# Nanobody mutations against a Cytophagales DUF493 domain

The nanobody covered a surface of a DUF493 domain-containing protein from Cytophagales that took in the N-terminal segment, part of a later helix, the C-terminal tail, and two strands with an adjoining loop. In the starting design, CDR2 lay over the helical side, CDR1 touched the tail, and CDR3 reached across the strands.

Target sequence: MSDNFEAFKKKLDDQHDWPTDYLFKFIVPKSRETEVCDFLPKQKIKIKESKKGNYVSVSAMIEMNSSEEVMGIYEKAHKIEGLIAL

Starting nanobody: QVQLVESGGGLVQAGGSLRLSCTASGYTGTFARMAWYRQAPGKERELVAAITEVGFTTYADSVKGRFTISRDNTKNTVSLQMDSLKPEDTAVYYCNALTEELILNGDDGFWGQGTQVTVSS

The predicted pose of the binder on its target:
Amino acid sequence: MSDNFEAFKKKLDDQHDWPTDYLFKFIVPKSRETEVCDFLPKQKIKIKESKKGNYVSVSAMIEMNSSEEVMGIYEKAHKIEGLIAL
Amino acid sequence: QVQLVESGGGLVQAGGSLRLSCTASGYTGTFARMAWYRQAPGKERELVAAITEVGFTTYADSVKGRFTISRDNTKNTVSLQMDSLKPEDTAVYYCNALTEELILNGDDGFWGQGTQVTVSS
């Protein structure tokens, strides 16, 4: 994980001029999508469901001031069991 | 038509290294998740490593510290660097790719035909 963290942070800085709007997209079990509100503002969350699946896509476009802020969101997201960051 | 092609398998002595590669064609987007699975004779297929579009990784406990998954999103390519190989790593290794929609639907996604890895003692 640590190797991916440092490389990923560098990629974020190389690809973005902060501050910028950043798209977060997570796949979560249907029973856990409300937990995303612990670290993303509920009013900016968009949910996409499939008709037969047990998962939902939760996305939000958020203004981020730095790659550190983005990584902080991913760290909180990673605590949700079954979550996939896209 | 989505097609996954694996390469890099072969015969290697214990302690050696191999690098597997898999390239997807027939898809213009970026896969949400790419992964390597393996299946030894008489055993169930098991996840070895997975990597998401943004770079988060998952590893089987048996390969942590020895294997490294990476991907190139612009080419829809996923690689598996396998170091310190052991005879118990002997298996057919399969590339797997999933779009967001396939994950949401609980679909298995796309699979390659597999590449044999054989580790001799």

All structures and changes in binding came from computational prediction, with no laboratory measurement. Each mutant was compared with the parent, meaning the best design up to that point. Mutations are always in the nanobody, and numbering runs sequentially along each chain instead of following an antibody scheme.

## 1. A32F

A32F, in CDR1, was predicted to weaken binding. The alanine had rested against the target's last residue, L86. Phenylalanine kept that contact and extended to target K25, but the added reach brought no benefit, perhaps because a rigid ring was awkward to fit there. The parent kept A32.

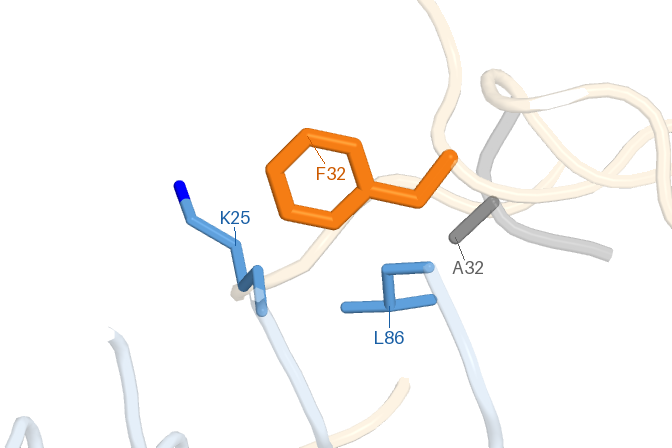
A32F beside target K25 and L86, with the old side chain in gray, the new one in orange and target residues in blue. These views use one predicted model apiece and draw its polar contacts as dashes; the discussion ignores those that don't recur across predictions.

## 2. T52D

The CDR2 mutant T52D was a better predicted binder and became the parent. Threonine had only grazed target A85. Aspartate sat against it and hydrogen-bonded to its backbone and to target H78, suggesting that a hydrogen-bond acceptor suited this spot.

Nearby, nanobody R33, E53 and V54 gained contacts with target I84, L86 and Y74, respectively. Nanobody A32 left target L86, and F56 left target Y74 and A85.

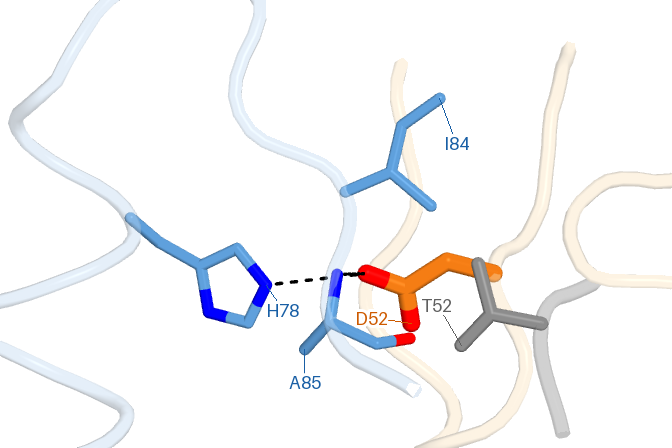
T52D with target H78, I84 and A85.

## 3. I51L

I51L, also in CDR2, was computed to be unfavorable and was dropped. Isoleucine and leucine each made only marginal contact with target N4, so the contacts did not explain the loss.

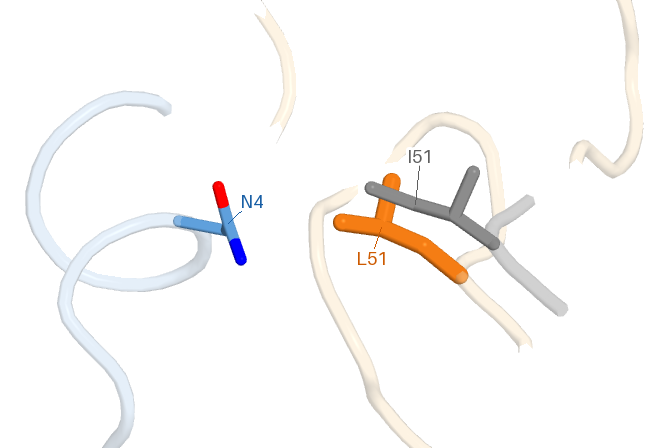
I51L near target N4.

## 4. V54N

With V54N in CDR2, the nanobody was predicted to bind much worse. Valine had nestled among target F8, Y74 and A85. Asparagine kept only F8 of these and added a hydrogen bond to the backbone of target L86. That bond apparently could not make up for the lost fit in a largely nonpolar site, and valine stayed.

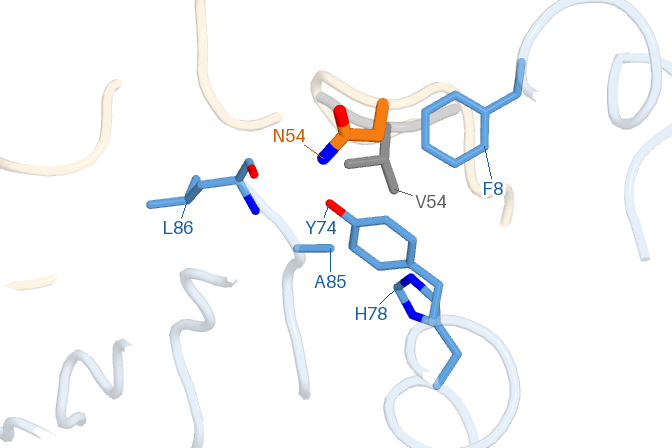
V54N among target F8, Y74, H78, A85 and L86.

## 5. G106E

G106E, in CDR3, was predicted to strengthen binding and was carried forward. Glycine had merely brushed target G53. Glutamate lay along target S50, K52, N54 and Y55, hydrogen-bonding to S50 and N54 and to the backbone of K52, G53 and N54. A loop that presents backbone NH groups can cradle a carboxylate, which probably accounted for the gain.

Nanobody I51, V54 and F56 also picked up target N4, F5 and L83, respectively. Among the losses was the hydrogen bond from nanobody D52 to target H78.

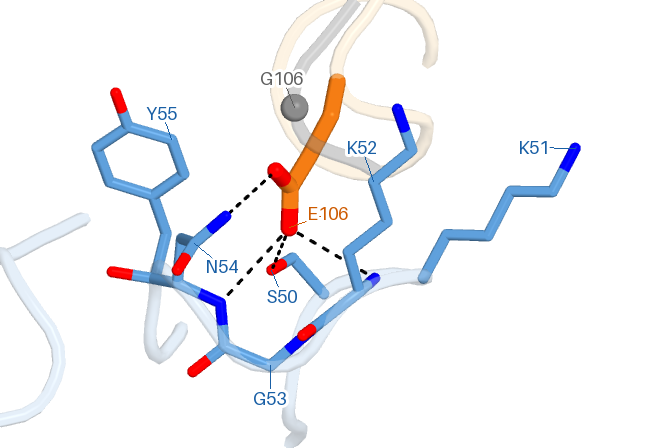
G106E at the target segment from S50 to Y55.

## 6. E53Q

E53Q, in CDR2, left predicted binding about the same. Glutamine leaned on target L86 as glutamate had, although nanobody D52 eased away from target A85 and F56 from target L83. The negative charge at position 53 therefore seemed dispensable. With no gain, the parent retained E53.

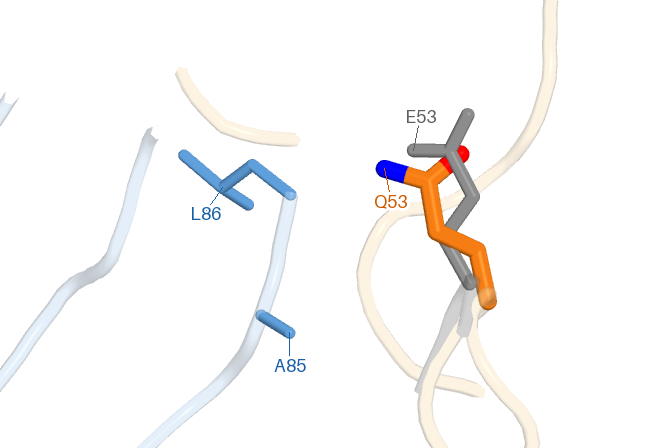
E53Q next to target A85 and L86.

## 7. F56L

The CDR2 mutation F56L was computed to be strongly favorable and joined T52D and G106E in the parent. Phenylalanine had touched target F5, Y74, H78, L83 and A85, whereas leucine touched just F5 and H78. Meanwhile, the backbone of nanobody T57 gained a hydrogen bond to target H78.

The smaller side chain may have let CDR2 settle more comfortably against the helix. Touching more residues had evidently not meant a better fit.

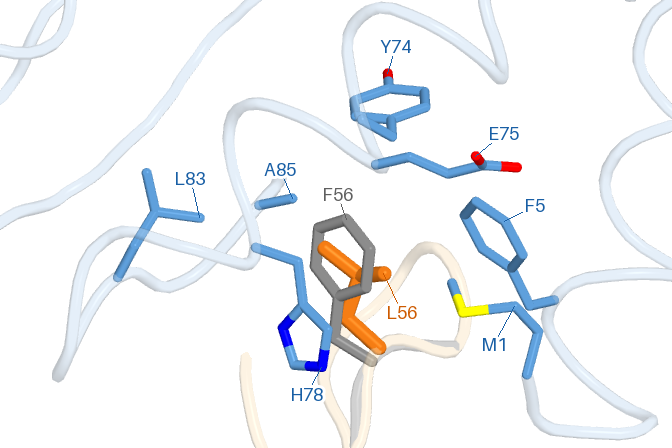
F56L with target M1, F5, Y74, E75, H78, L83 and A85.

## 8. L104I

L104I, in CDR3, was computed to be roughly neutral and was not adopted. Leucine had contacted target I27, S50 and S57. Isoleucine gave up the serines but preserved the I27 contact and the main-chain hydrogen bond with target K51, which suggested that the serine contacts contributed little.

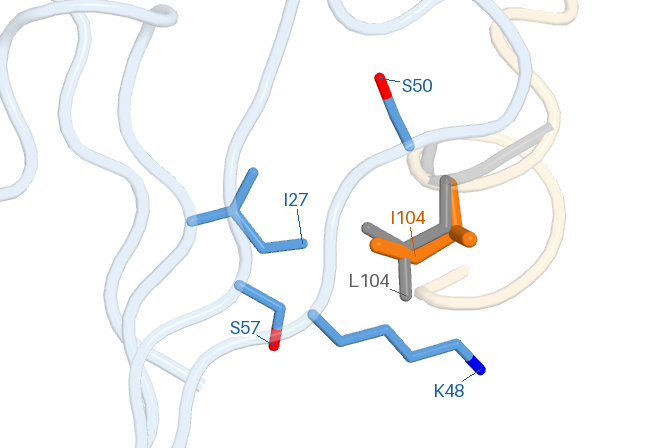
L104I with target I27, K48, S50 and S57.

## 9. I103S

The I103S mutant, altered in CDR3, was a much poorer predicted binder and was discarded. Isoleucine had pressed against target I27, while serine only skimmed I27 and I84. A short polar side chain probably left this hydrophobic patch poorly covered.

The effects reached CDR2, where nanobody I51 lost target N4, and V54 exchanged target F5 and F8 for L86. New contacts between CDR2 and the target's tail did not compensate.

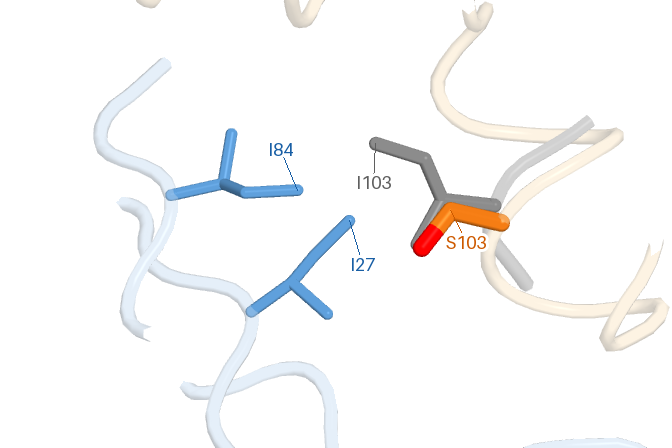
I103S beside target I27 and I84.

## 10. V54L

V54L was predicted to weaken binding sharply, so valine was retained. Leucine still met target F8, Y74 and A85, but traded F5 for L86. Nanobody I51 and E53 lost their contacts with target N4 and L86, and the backbone of G55 lost its hydrogen bond to target S2.

Leucine and asparagine both branch farther from the backbone than valine. Their results suggested that this site depended on a compact shape, with hydrophobicity alone being insufficient.

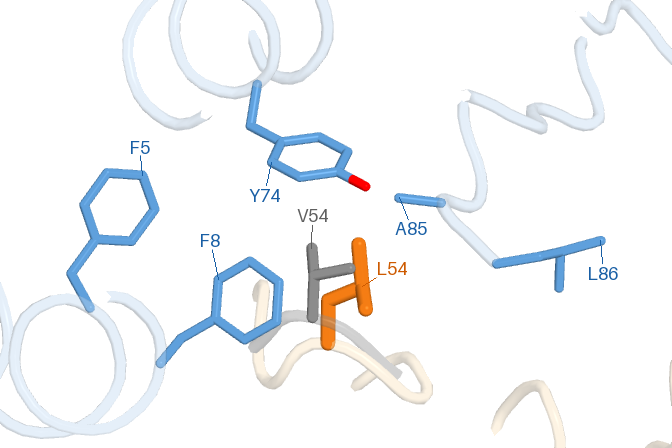
V54L among target F5, F8, Y74, A85 and L86.

## 11. E106T

E106T was computed to be unfavorable and was not kept. Glutamate's hydrogen bonds to the target loop disappeared, leaving threonine in faint contact with target K52. Although polar, threonine was probably too short to reach the same donors. Gains elsewhere, including nanobody L56 against target Y74 and I103 against target Y55, did not offset the loss.

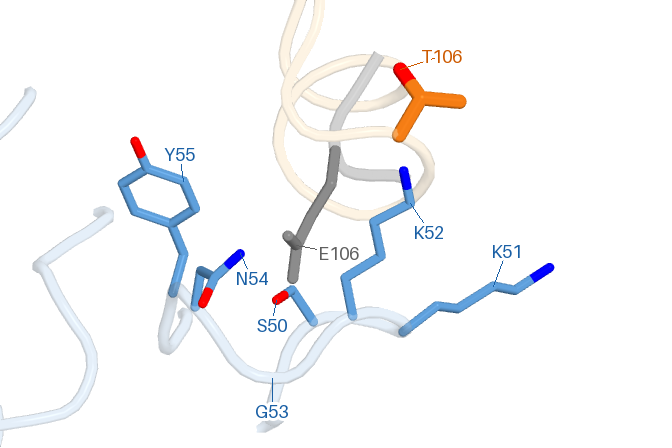
E106T at the target segment from S50 to Y55.

## 12. G55L

The CDR2 mutant G55L was predicted to bind far worse, and glycine stayed. The glycine backbone had hydrogen-bonded to target S2, and leucine replaced this with a contact to target N4. Nanobody I51 and framework residue R71 both lost their hold on N4, while V54 separated from target F5. The side chain appeared to disrupt the close approach to the target's N-terminal segment.

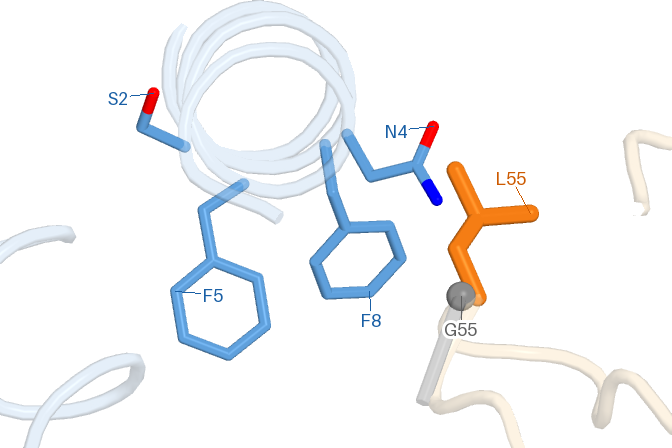
G55L with target S2, N4, F5 and F8.

## 13. G55V

G55V gave a poorer predicted binder and was set aside. Valine reached target N4 and F5, but the backbone bond to target S2 vanished. So did the contacts of nanobody I51 and R71 with N4 and of V54 with F5. The new side chain seemed to gain its contacts at the expense of its neighbors.

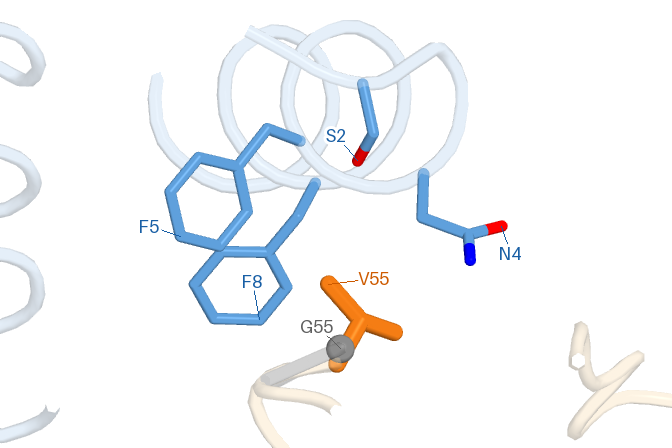
G55V with target S2, N4, F5 and F8.

## 14. E106G

The reversion E106G was computed to be strongly unfavorable, and the parent kept glutamate. The hydrogen-bond network gave way to a glancing contact with target G53. Nanobody L104 also lost target I27 and its main-chain bond with target K51, although E100 and I103 regained target I27 and Y55. Together with the threonine result, this suggested that E106 anchored CDR3 on the loop.

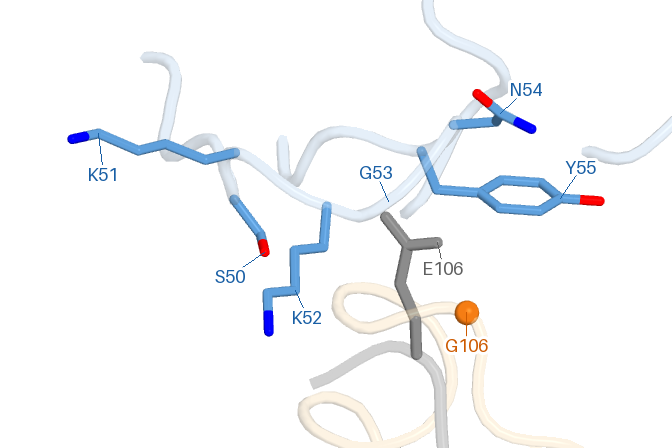
E106G at the target segment from S50 to Y55.

## 15. D52L

D52L was predicted to bind much worse and was dropped. Leucine stayed against target A85, but its side chain could not hydrogen-bond to the backbone as aspartate had. Nanobody R33, E53 and V54 lost target I84, L86 and F5, respectively, while L56 gained target Y74. As threonine had also lacked the A85 bond, that interaction was a plausible reason for the preference for aspartate.

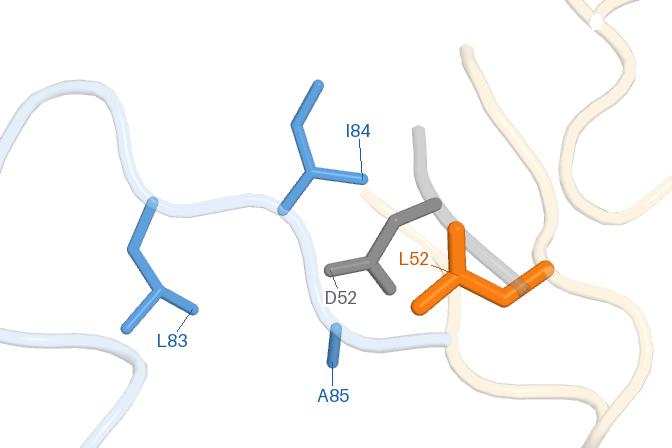
D52L beside target L83, I84 and A85.

## 16. G55I

G55I was predicted to weaken binding and was not carried forward. Isoleucine contacted target N4 and F8, and nanobody E53, V54 and L56 made new contacts with the target's tail. As with leucine and valine, however, the S2 hydrogen bond was lost, I51 and R71 left target N4, and V54 left target F5. Extra nonpolar surface again seemed a poor exchange for that arrangement.

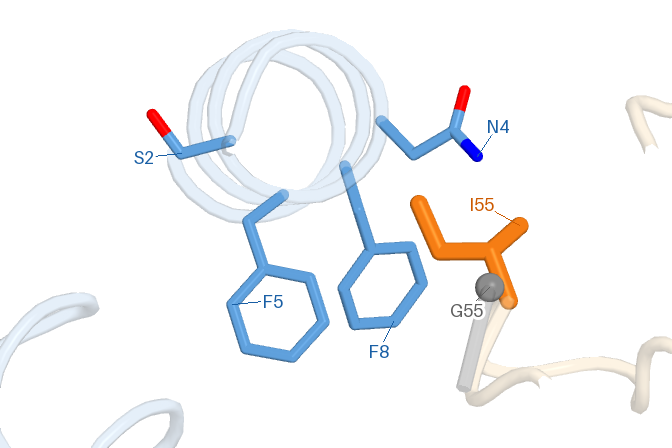
G55I with target S2, N4, F5 and F8.

## 17. I103L

Predicted binding was essentially unchanged by I103L, so the parent kept isoleucine. Leucine maintained the contact with target I27 and added target I84, while nanobody L104 slipped off target S50 and S57. Set against the serine result, this suggested that position 103 needed aliphatic bulk but tolerated different branching.

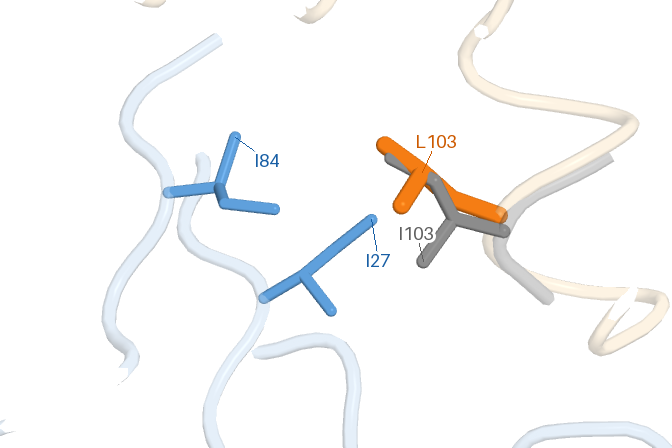
I103L beside target I27 and I84.

## 18. L104W

L104W made a far poorer predicted binder and was discarded. Tryptophan kept leucine's contacts, including the main-chain bond with target K51, and added target E49 and V56. The losses appeared in CDR2, where nanobody I51, V54 and G55 let go of target N4, F5 and S2. Since the similarly sized isoleucine had been tolerated, the large ring may have shifted how the whole nanobody sat.

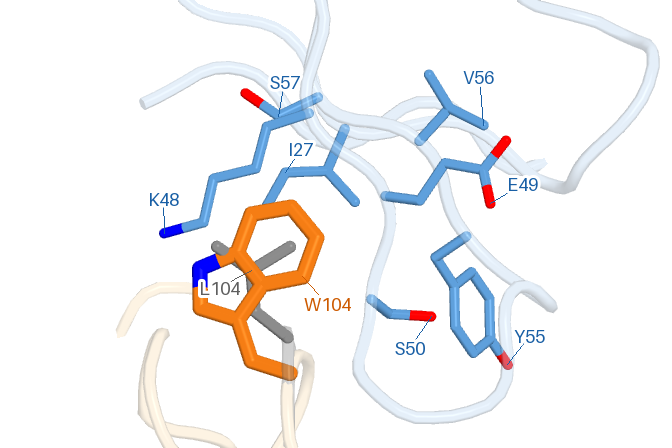
L104W with target I27, K48, E49, S50, Y55, V56 and S57.

## 19. G55S

G55S was computed to be unfavorable, leaving the parent unchanged. Serine preserved the backbone hydrogen bond to target S2 and touched target N4 and F5. Even so, nanobody V54 lost target F5, and L104 lost target S57.

Loss of the S2 bond therefore could not explain every result at position 55. All the replacements separated V54 from F5, suggesting that even a small side chain intruded, or that the turn needed a backbone conformation favored by glycine.

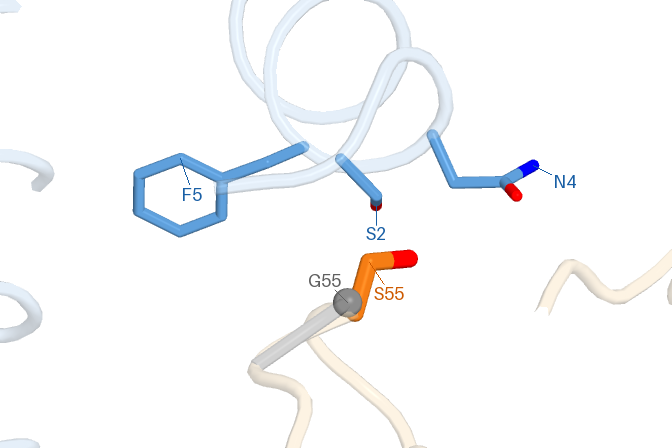
G55S with target S2, N4 and F5.

## What the predictions favored

The best design was T52D+F56L+G106E. It was predicted to bind far better than the starting nanobody, and its interface was modelled with confidence.

Final nanobody: QVQLVESGGGLVQAGGSLRLSCTASGYTGTFARMAWYRQAPGKERELVAAIDEVGLTTYADSVKGRFTISRDNTKNTVSLQMDSLKPEDTAVYYCNALTEELILNEDDGFWGQGTQVTVSS

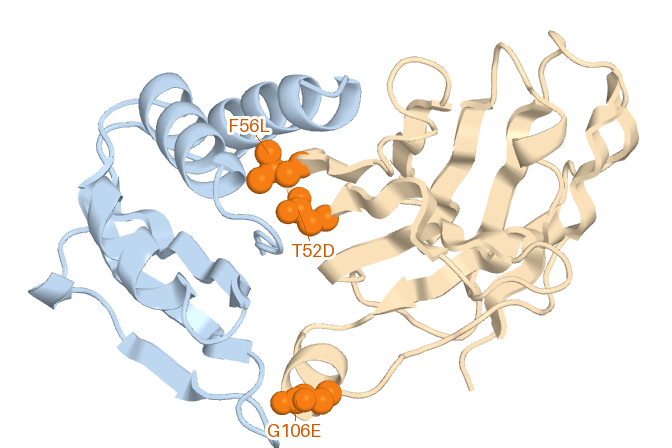
The final complex, with the target in pale blue, the nanobody in pale orange and the side chains that differ from the start as orange spheres.

The predictions favored carboxylates at two places where the target offered backbone hydrogen bonds: nanobody D52 at target A85, and E106 in the loop from target S50 to N54. A charge at position 53 appeared optional. Nanobody E100 formed a salt bridge with target K25 in both the starting and final designs, but its contribution was never tested.

On the helical side, the models preferred compact nonpolar residues in CDR2. Valine at 54 fitted among target F5, F8, Y74 and A85, and leucine at 56 suited target F5 and H78 better than phenylalanine. Position 55 did best as glycine, and 51 as isoleucine. Over target I27, CDR3 positions 103 and 104 each accepted either leucine or isoleucine.

The predictions argued against aromatic bulk at nanobody positions 32, 56 and 104, a side chain at 55, a longer or polar residue at 54, a small polar one at 103, and removal of the carboxylate at 52 or 106. Overall, they favored a close aliphatic fit held by well-placed hydrogen bonds over larger side chains that simply touched more of the target.